# Editing a nanobody against an HPt domain-containing protein

Our target was an HPt domain-containing protein from Candidatus Phycosocius bacilliformis.

Target sequence: MMRLDITKPDLSTLKSTYLSSLAVDQDRITGLLSELTYGLAEPRTYKELHRIAHAQAGNAATFGFERLGDAARTINQRLNQAHELSAELEAEVIAWLGELQQICRSYR

Starting nanobody, numbered sequentially along the chain: QVQLVESGGGSVQAGGSLRLSCAASGQTFSIYVYGWFRQAPGKEREGVAALDLDEGSTYYADSVKGRFTVSLDNAKNTVYLQMNSLKPEDTALYYCAAVSRSDRLPTLRRSAGYWGQGTQVTVSA

Nobody measured binding here; every structure and outcome came from computational prediction.

## Leu105Arg/Thr107Ile/Arg110Gly

The first round changed three residues in the binder's CDR3 loop. Leu105 had no stable contact, and Thr107 touched target Thr37 and hydrogen-bonded to Glu90. Binder Arg110 formed a salt bridge with that same glutamate, touched target Ala87 and hydrogen-bonded to the backbone of Leu85.

The mutant was predicted to bind less avidly than the starting design, our template. It had no reliable placement on the target. Removing two polar partners of Glu90 was a plausible cause, though no edit was isolated.

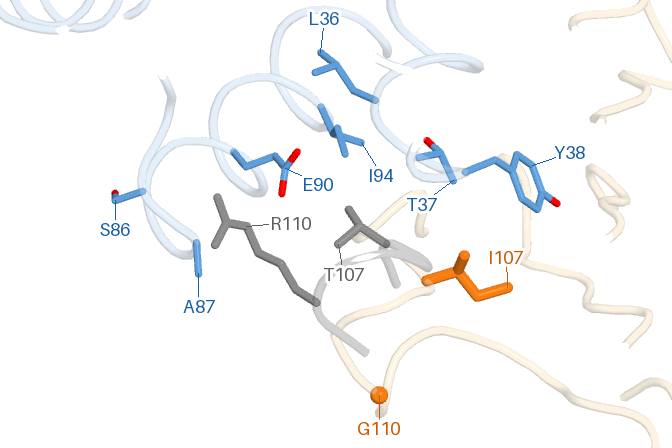
Thr107Ile/Arg110Gly near target Thr37, Ala87 and Glu90, with old side chains gray, new ones orange and target residues blue. Each close-up shows one of several predicted models, with close polar atoms joined by dashes; some don't hold up in repeat predictions, and the text doesn't count them.

## Leu108Lys

Binder Leu108, here changed to lysine, lay against target Tyr38 and shared a backbone hydrogen bond with Thr37.

When binding was modelled, the result was a large loss relative to the template. No convincing complex emerged, perhaps because a charged tip suited the aromatic neighbor poorly.

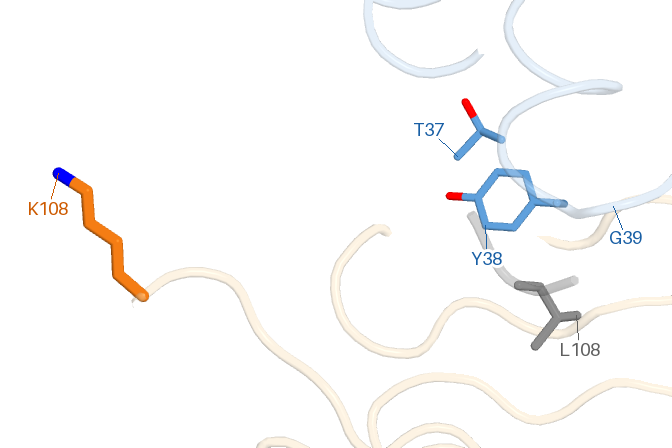
Leu108Lys laid onto the earlier pose, beside target Thr37, Tyr38 and Gly39.

## Glu55Trp/Thr107His/Leu108Met

This round altered binder Glu55, which only grazed target Tyr38, along with the binder's Thr107 and Leu108, which between them met target Thr37, Tyr38 and Glu90.

After these edits, the binder showed a large loss in predicted affinity against the template. Its position became uncertain, and the three effects could not be separated.

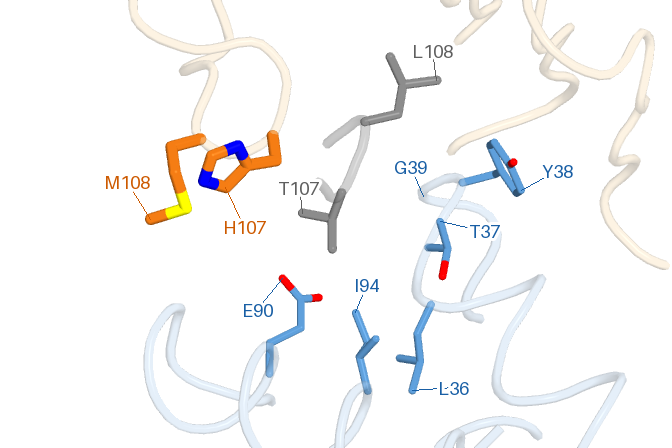
Thr107His/Leu108Met laid onto the earlier pose, near target Thr37, Tyr38 and Glu90.

## Leu105Ser

Next, binder Leu105, which had no lasting target partner, became a small, polar serine.

Put simply, the modelled binder stuck about as tightly as before, and the template stayed. Serine found no partner either, suggesting that this side chain mattered little.

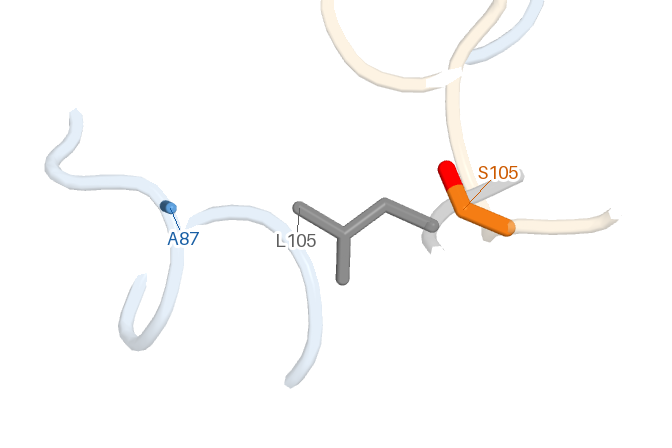
Leu105Ser with target Ala87.

## Leu108Tyr

What about an aromatic ring in place of binder Leu108, against target Tyr38?

This variant's computed binding fell far below the template's, with no dependable pose. Since lysine had also failed, the spot seemed to prefer a moderately sized hydrophobic side chain.

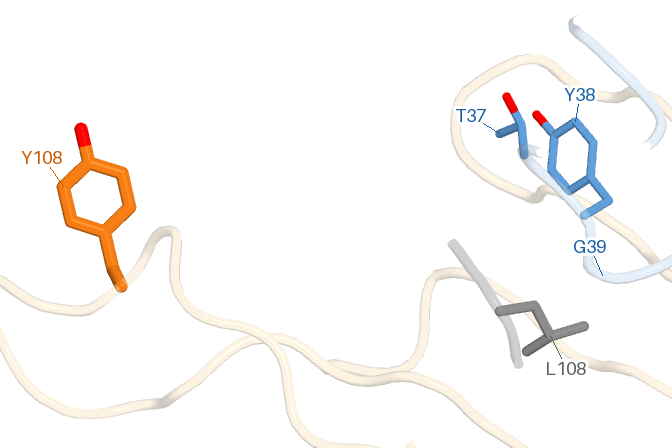
Leu108Tyr laid onto the earlier pose, beside target Thr37, Tyr38 and Gly39.

## Tyr59Ile

Over in CDR2, binder Tyr59 rested against target Ser34 and Tyr38. It became isoleucine.

The binder bearing Tyr59Ile badly underperformed the template in the prediction and could not be placed with confidence. A branched aliphatic side chain probably could not reproduce the packing of a flat ring.

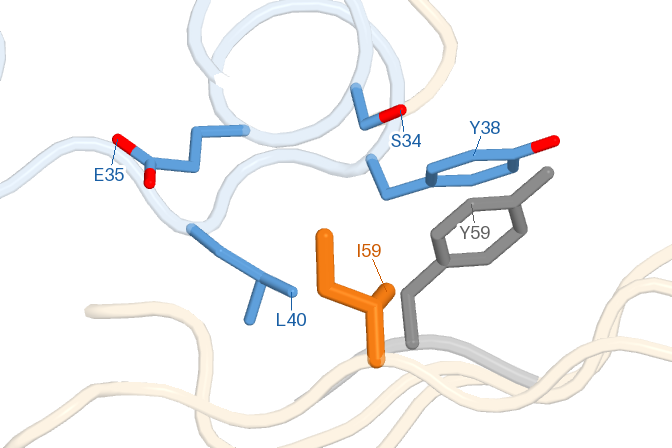
Tyr59Ile near target Ser34, Glu35, Tyr38 and Leu40.

## Glu55Ser/Thr107Ser/Leu108Thr

Here small hydroxyl-bearing residues replaced binder Glu55, Thr107 and Leu108, the trio around target Thr37, Tyr38 and Glu90.

The mutant was expected to bind far less avidly than the template. No trustworthy pose remained. Losing the leucine's packing would fit the earlier rounds, but the other edits may have contributed.

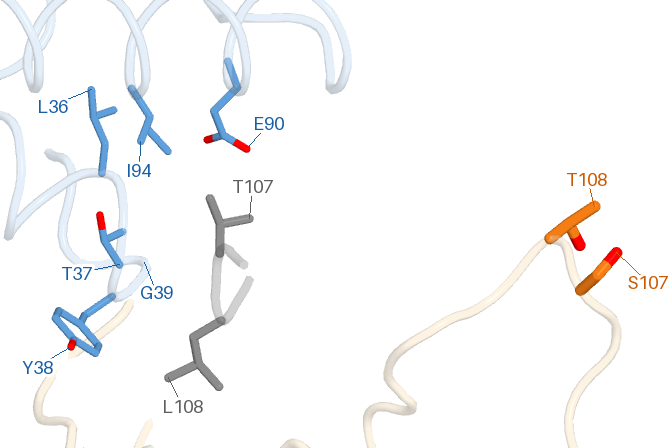
Thr107Ser/Leu108Thr laid onto the earlier pose, near target Thr37, Tyr38 and Glu90.

## Tyr59His

Binder Tyr59, the neighbor of target Ser34 and Tyr38, now became histidine.

When binding was modelled, the result was a gain, and this design became the template. His59 still packed against target Tyr38 and added a hydrogen bond to Ser34. Elsewhere, binder Ser63 gained hydrogen bonds to target Glu42, although binder Glu46 brought a like charge near it. A smaller ring may have let the binder settle more comfortably.

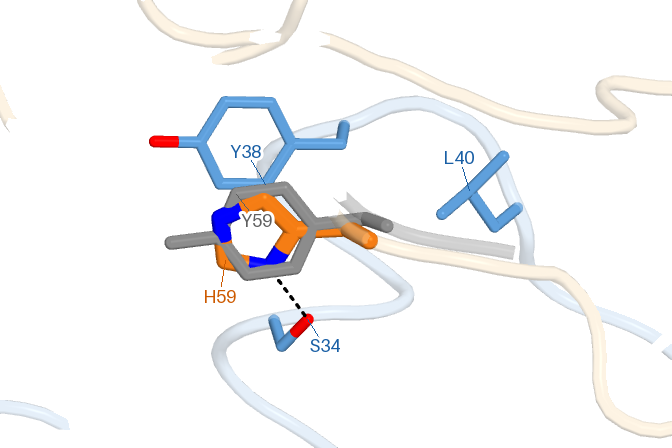
Tyr59His beside target Ser34, Tyr38 and Leu40.

## Pro106Leu

Binder Pro106, which touched target Ala91, was changed to leucine.

Afterward, predicted affinity was roughly level with the template's, so the edit was not kept. Leucine touched the same alanine, apparently an even trade, although binder Ser63 lost its hydrogen bonds to target Glu42.

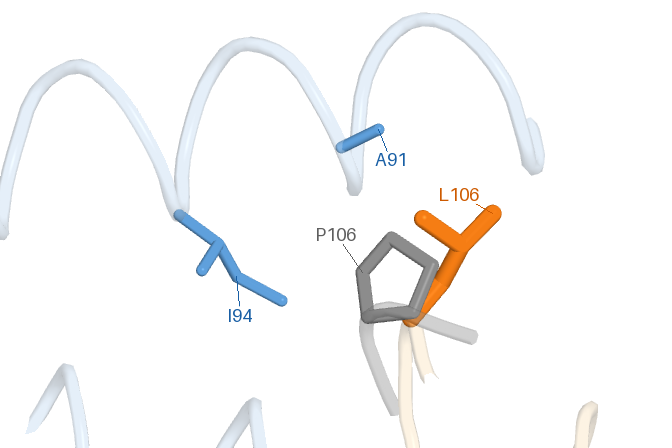
Pro106Leu near target Ala91 and Ile94.

## Phe29Ser/Pro106Leu/Ala112Tyr

The same proline edit, beside target Ala91, now came with edits at binder Phe29 and Ala112, neither of which steadily touched the target.

The binder bearing all three outperformed the template in the prediction and replaced it. Tyr112 packed against target Tyr38 and hydrogen-bonded to its backbone, while binder Ser29 and Leu106 made no stable contact.

The interface also rearranged. Binder His59 gained packing on target Ser34, binder Gly47 lost its backbone bond to target Gly39, and binder Thr107 lost its packing on target Thr37 and its bond to Glu90. The new tyrosine looked the likeliest contributor, but this round alone could not establish that.

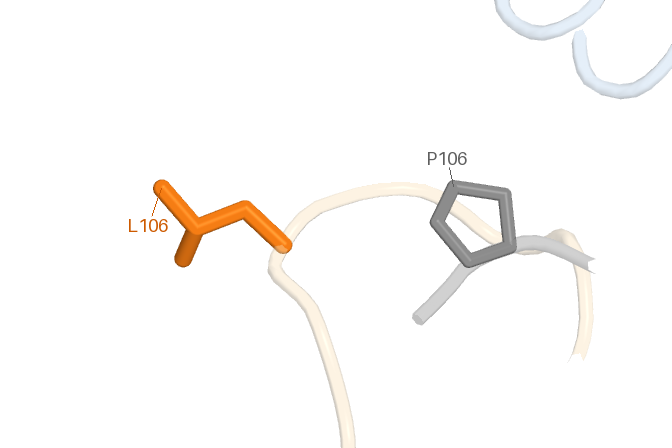
Pro106Leu, with the old binder laid onto the new pose and no target residue close enough to draw.

## Ala50Val/Glu55Asp/Leu108Arg

In this template, binder Ala50 packed against target Tyr38, which binder Glu55 just brushed. Binder Leu108 now only skimmed target Thr37, Ile94 and Ala95.

The triple variant's computed binding fell short of the template's. Val50 reached target Tyr38 and Leu40, binder Asp55 had no regular partner, and binder Arg108 scarcely met target Glu90. Binder Ser63 lost its bonds to target Glu42, but that had happened before without evident cost, so the contacts gave no clear explanation.

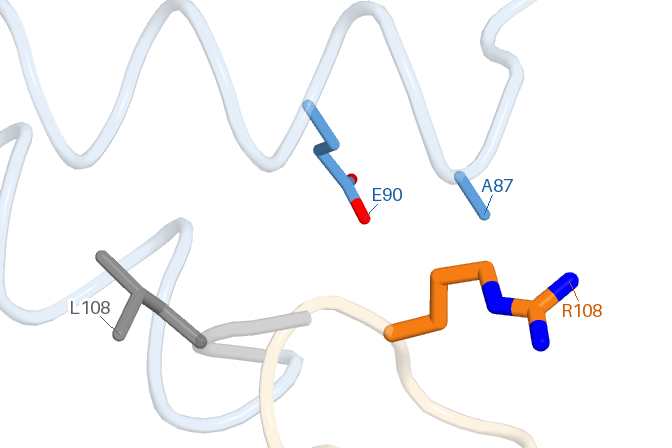
Leu108Arg near target Ala87 and Glu90, with the old binder laid onto the new pose.

## Tyr112Ala

This round returned binder Tyr112, which packed on target Tyr38 and bonded to its backbone, to alanine.

The mutant was predicted to bind far less avidly than the template. Alanine made no lasting contact, and the binder shifted, recovering its earlier backbone bonds to target Thr37 and Gly39 while losing packing on Ser34. This single edit showed that the template depended on Tyr112, probably as an anchor for its pose.

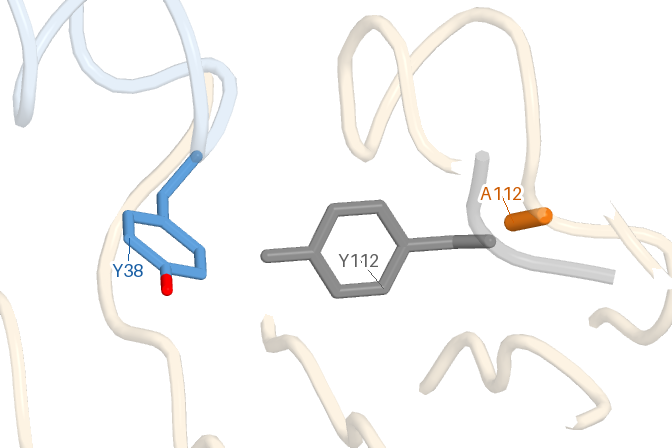
Tyr112Ala beside target Tyr38.

## Val33Ser

In CDR1, binder Val33 also leaned on target Tyr38. It became serine.

When binding was modelled, the result was a loss relative to the template. Serine hardly reached the tyrosine, suggesting that valine's nonpolar bulk had supplied useful packing.

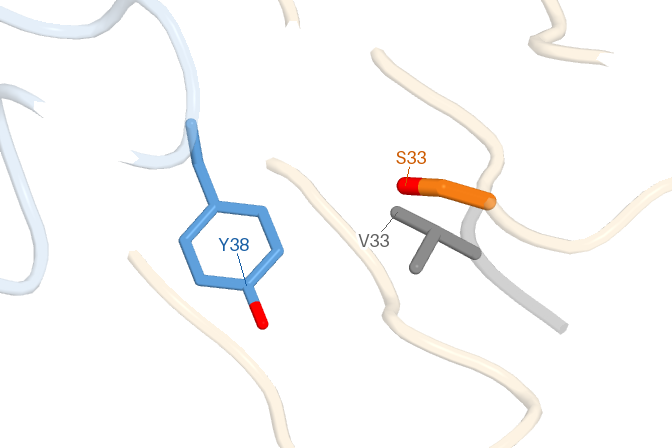
Val33Ser beside target Tyr38.

## Asp52Leu

Binder Asp52 both packed against target Tyr38 and hydrogen-bonded to it. Leucine took its place.

After this edit, predicted affinity dropped far below the template's, and no credible pose was found. Leucine has a similar shape but no side-chain hydrogen-bond acceptor, so the polar contact probably mattered.

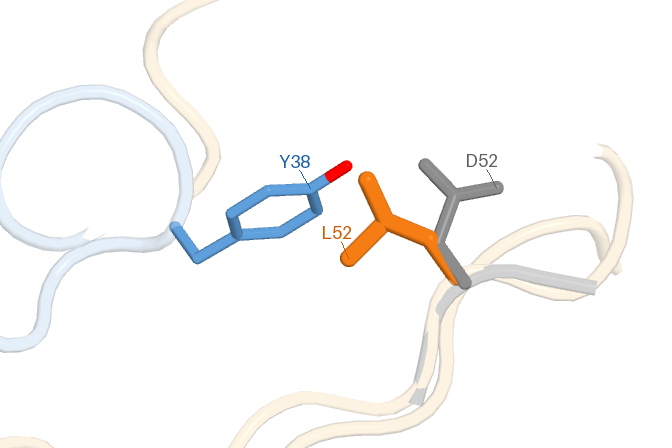
Asp52Leu laid onto the earlier pose, beside target Tyr38.

## Arg109Leu

Binder Arg109, here changed to leucine, touched target Thr37 and Ile94 and formed a salt bridge with Glu90.

Put simply, the modelled binder stuck less tightly than the template. Leucine packed against target Leu85, Ser86, Ala87 and Glu90, with a backbone hydrogen bond to that glutamate. These contacts apparently could not make up for the missing salt bridge and the loosened hold on target Ser34 and Glu42.

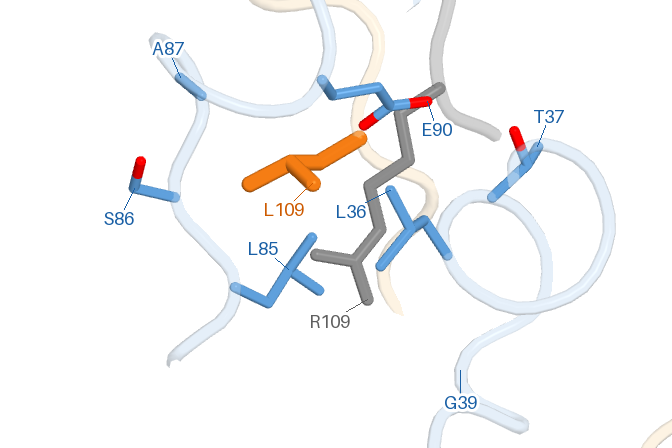
Arg109Leu near target Thr37, Leu85, Ser86, Ala87 and Glu90.

## His59Phe

Binder His59 hydrogen-bonded to target Ser34 and packed against both it and Tyr38. It became phenylalanine.

The variant's computed binding surpassed the template's, and the edit was kept. Phe59 retained both packing contacts without the hydrogen bond. Binder Leu106 now met target Ala87 and Ala91, and binder Thr107 regained its bond to target Glu90. Across the four residues seen at position 59, an aromatic ring seemed to matter more than a polar group.

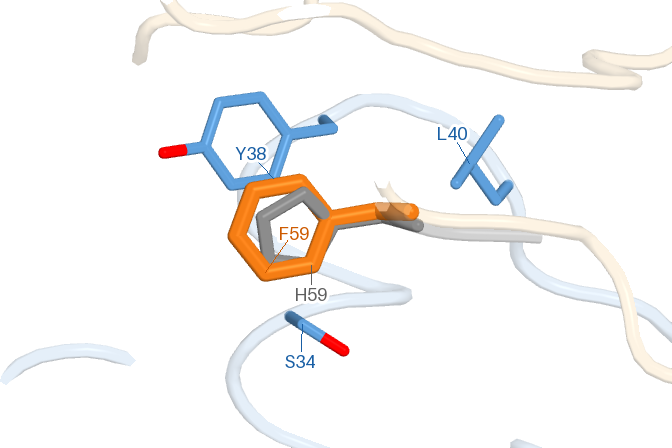
His59Phe beside target Ser34, Tyr38 and Leu40.

## Phe29Ser/Tyr59Phe/Pro106Leu/Ala112Tyr

The best design carried these four edits. It was predicted to bind far better than the start, with a confidently modelled interface.

Final sequence: QVQLVESGGGSVQAGGSLRLSCAASGQTSSIYVYGWFRQAPGKEREGVAALDLDEGSTFYADSVKGRFTVSLDNAKNTVYLQMNSLKPEDTALYYCAAVSRSDRLLTLRRSYGYWGQGTQVTVSA

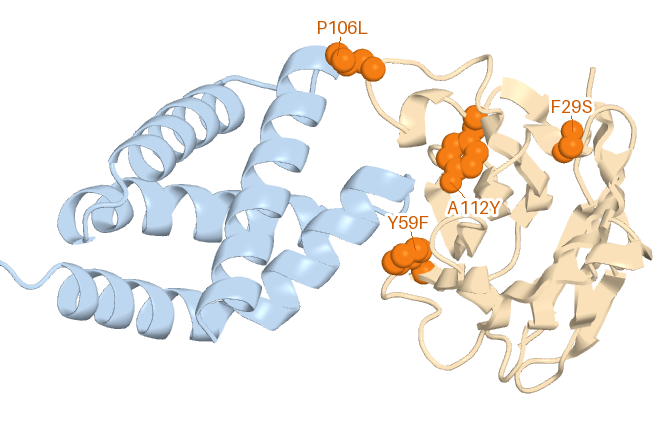
The whole final complex, with the target pale blue, the binder pale orange and side chains that differ from the start as orange spheres.

So what did this target want? Above all, the predictions favored surrounding its Tyr38. The binder did that with small nonpolar side chains at 33 and 50, a hydrogen-bonding aspartate at 52, an aromatic ring at 59, leucine at 108 and a tyrosine at 112 that reached the target's backbone.

They also favored polar partners for target Glu90, supplied by binder Thr107, Arg109 and Arg110, though only Arg109 was tested alone. In the framework, binder Asp62 paired with target Arg28 and Arg44, and binder Ser63 with target Glu42, but neither was edited. Binder position 105 tolerated serine, and no separate benefit was established for Ser29 or Leu106.

The predictions argued against lysine or tyrosine at binder position 108, at least in the starting pose, against losing the rings at 59 or 112, against serine at 33, and against trading the charged groups at 52 or 109 for leucine.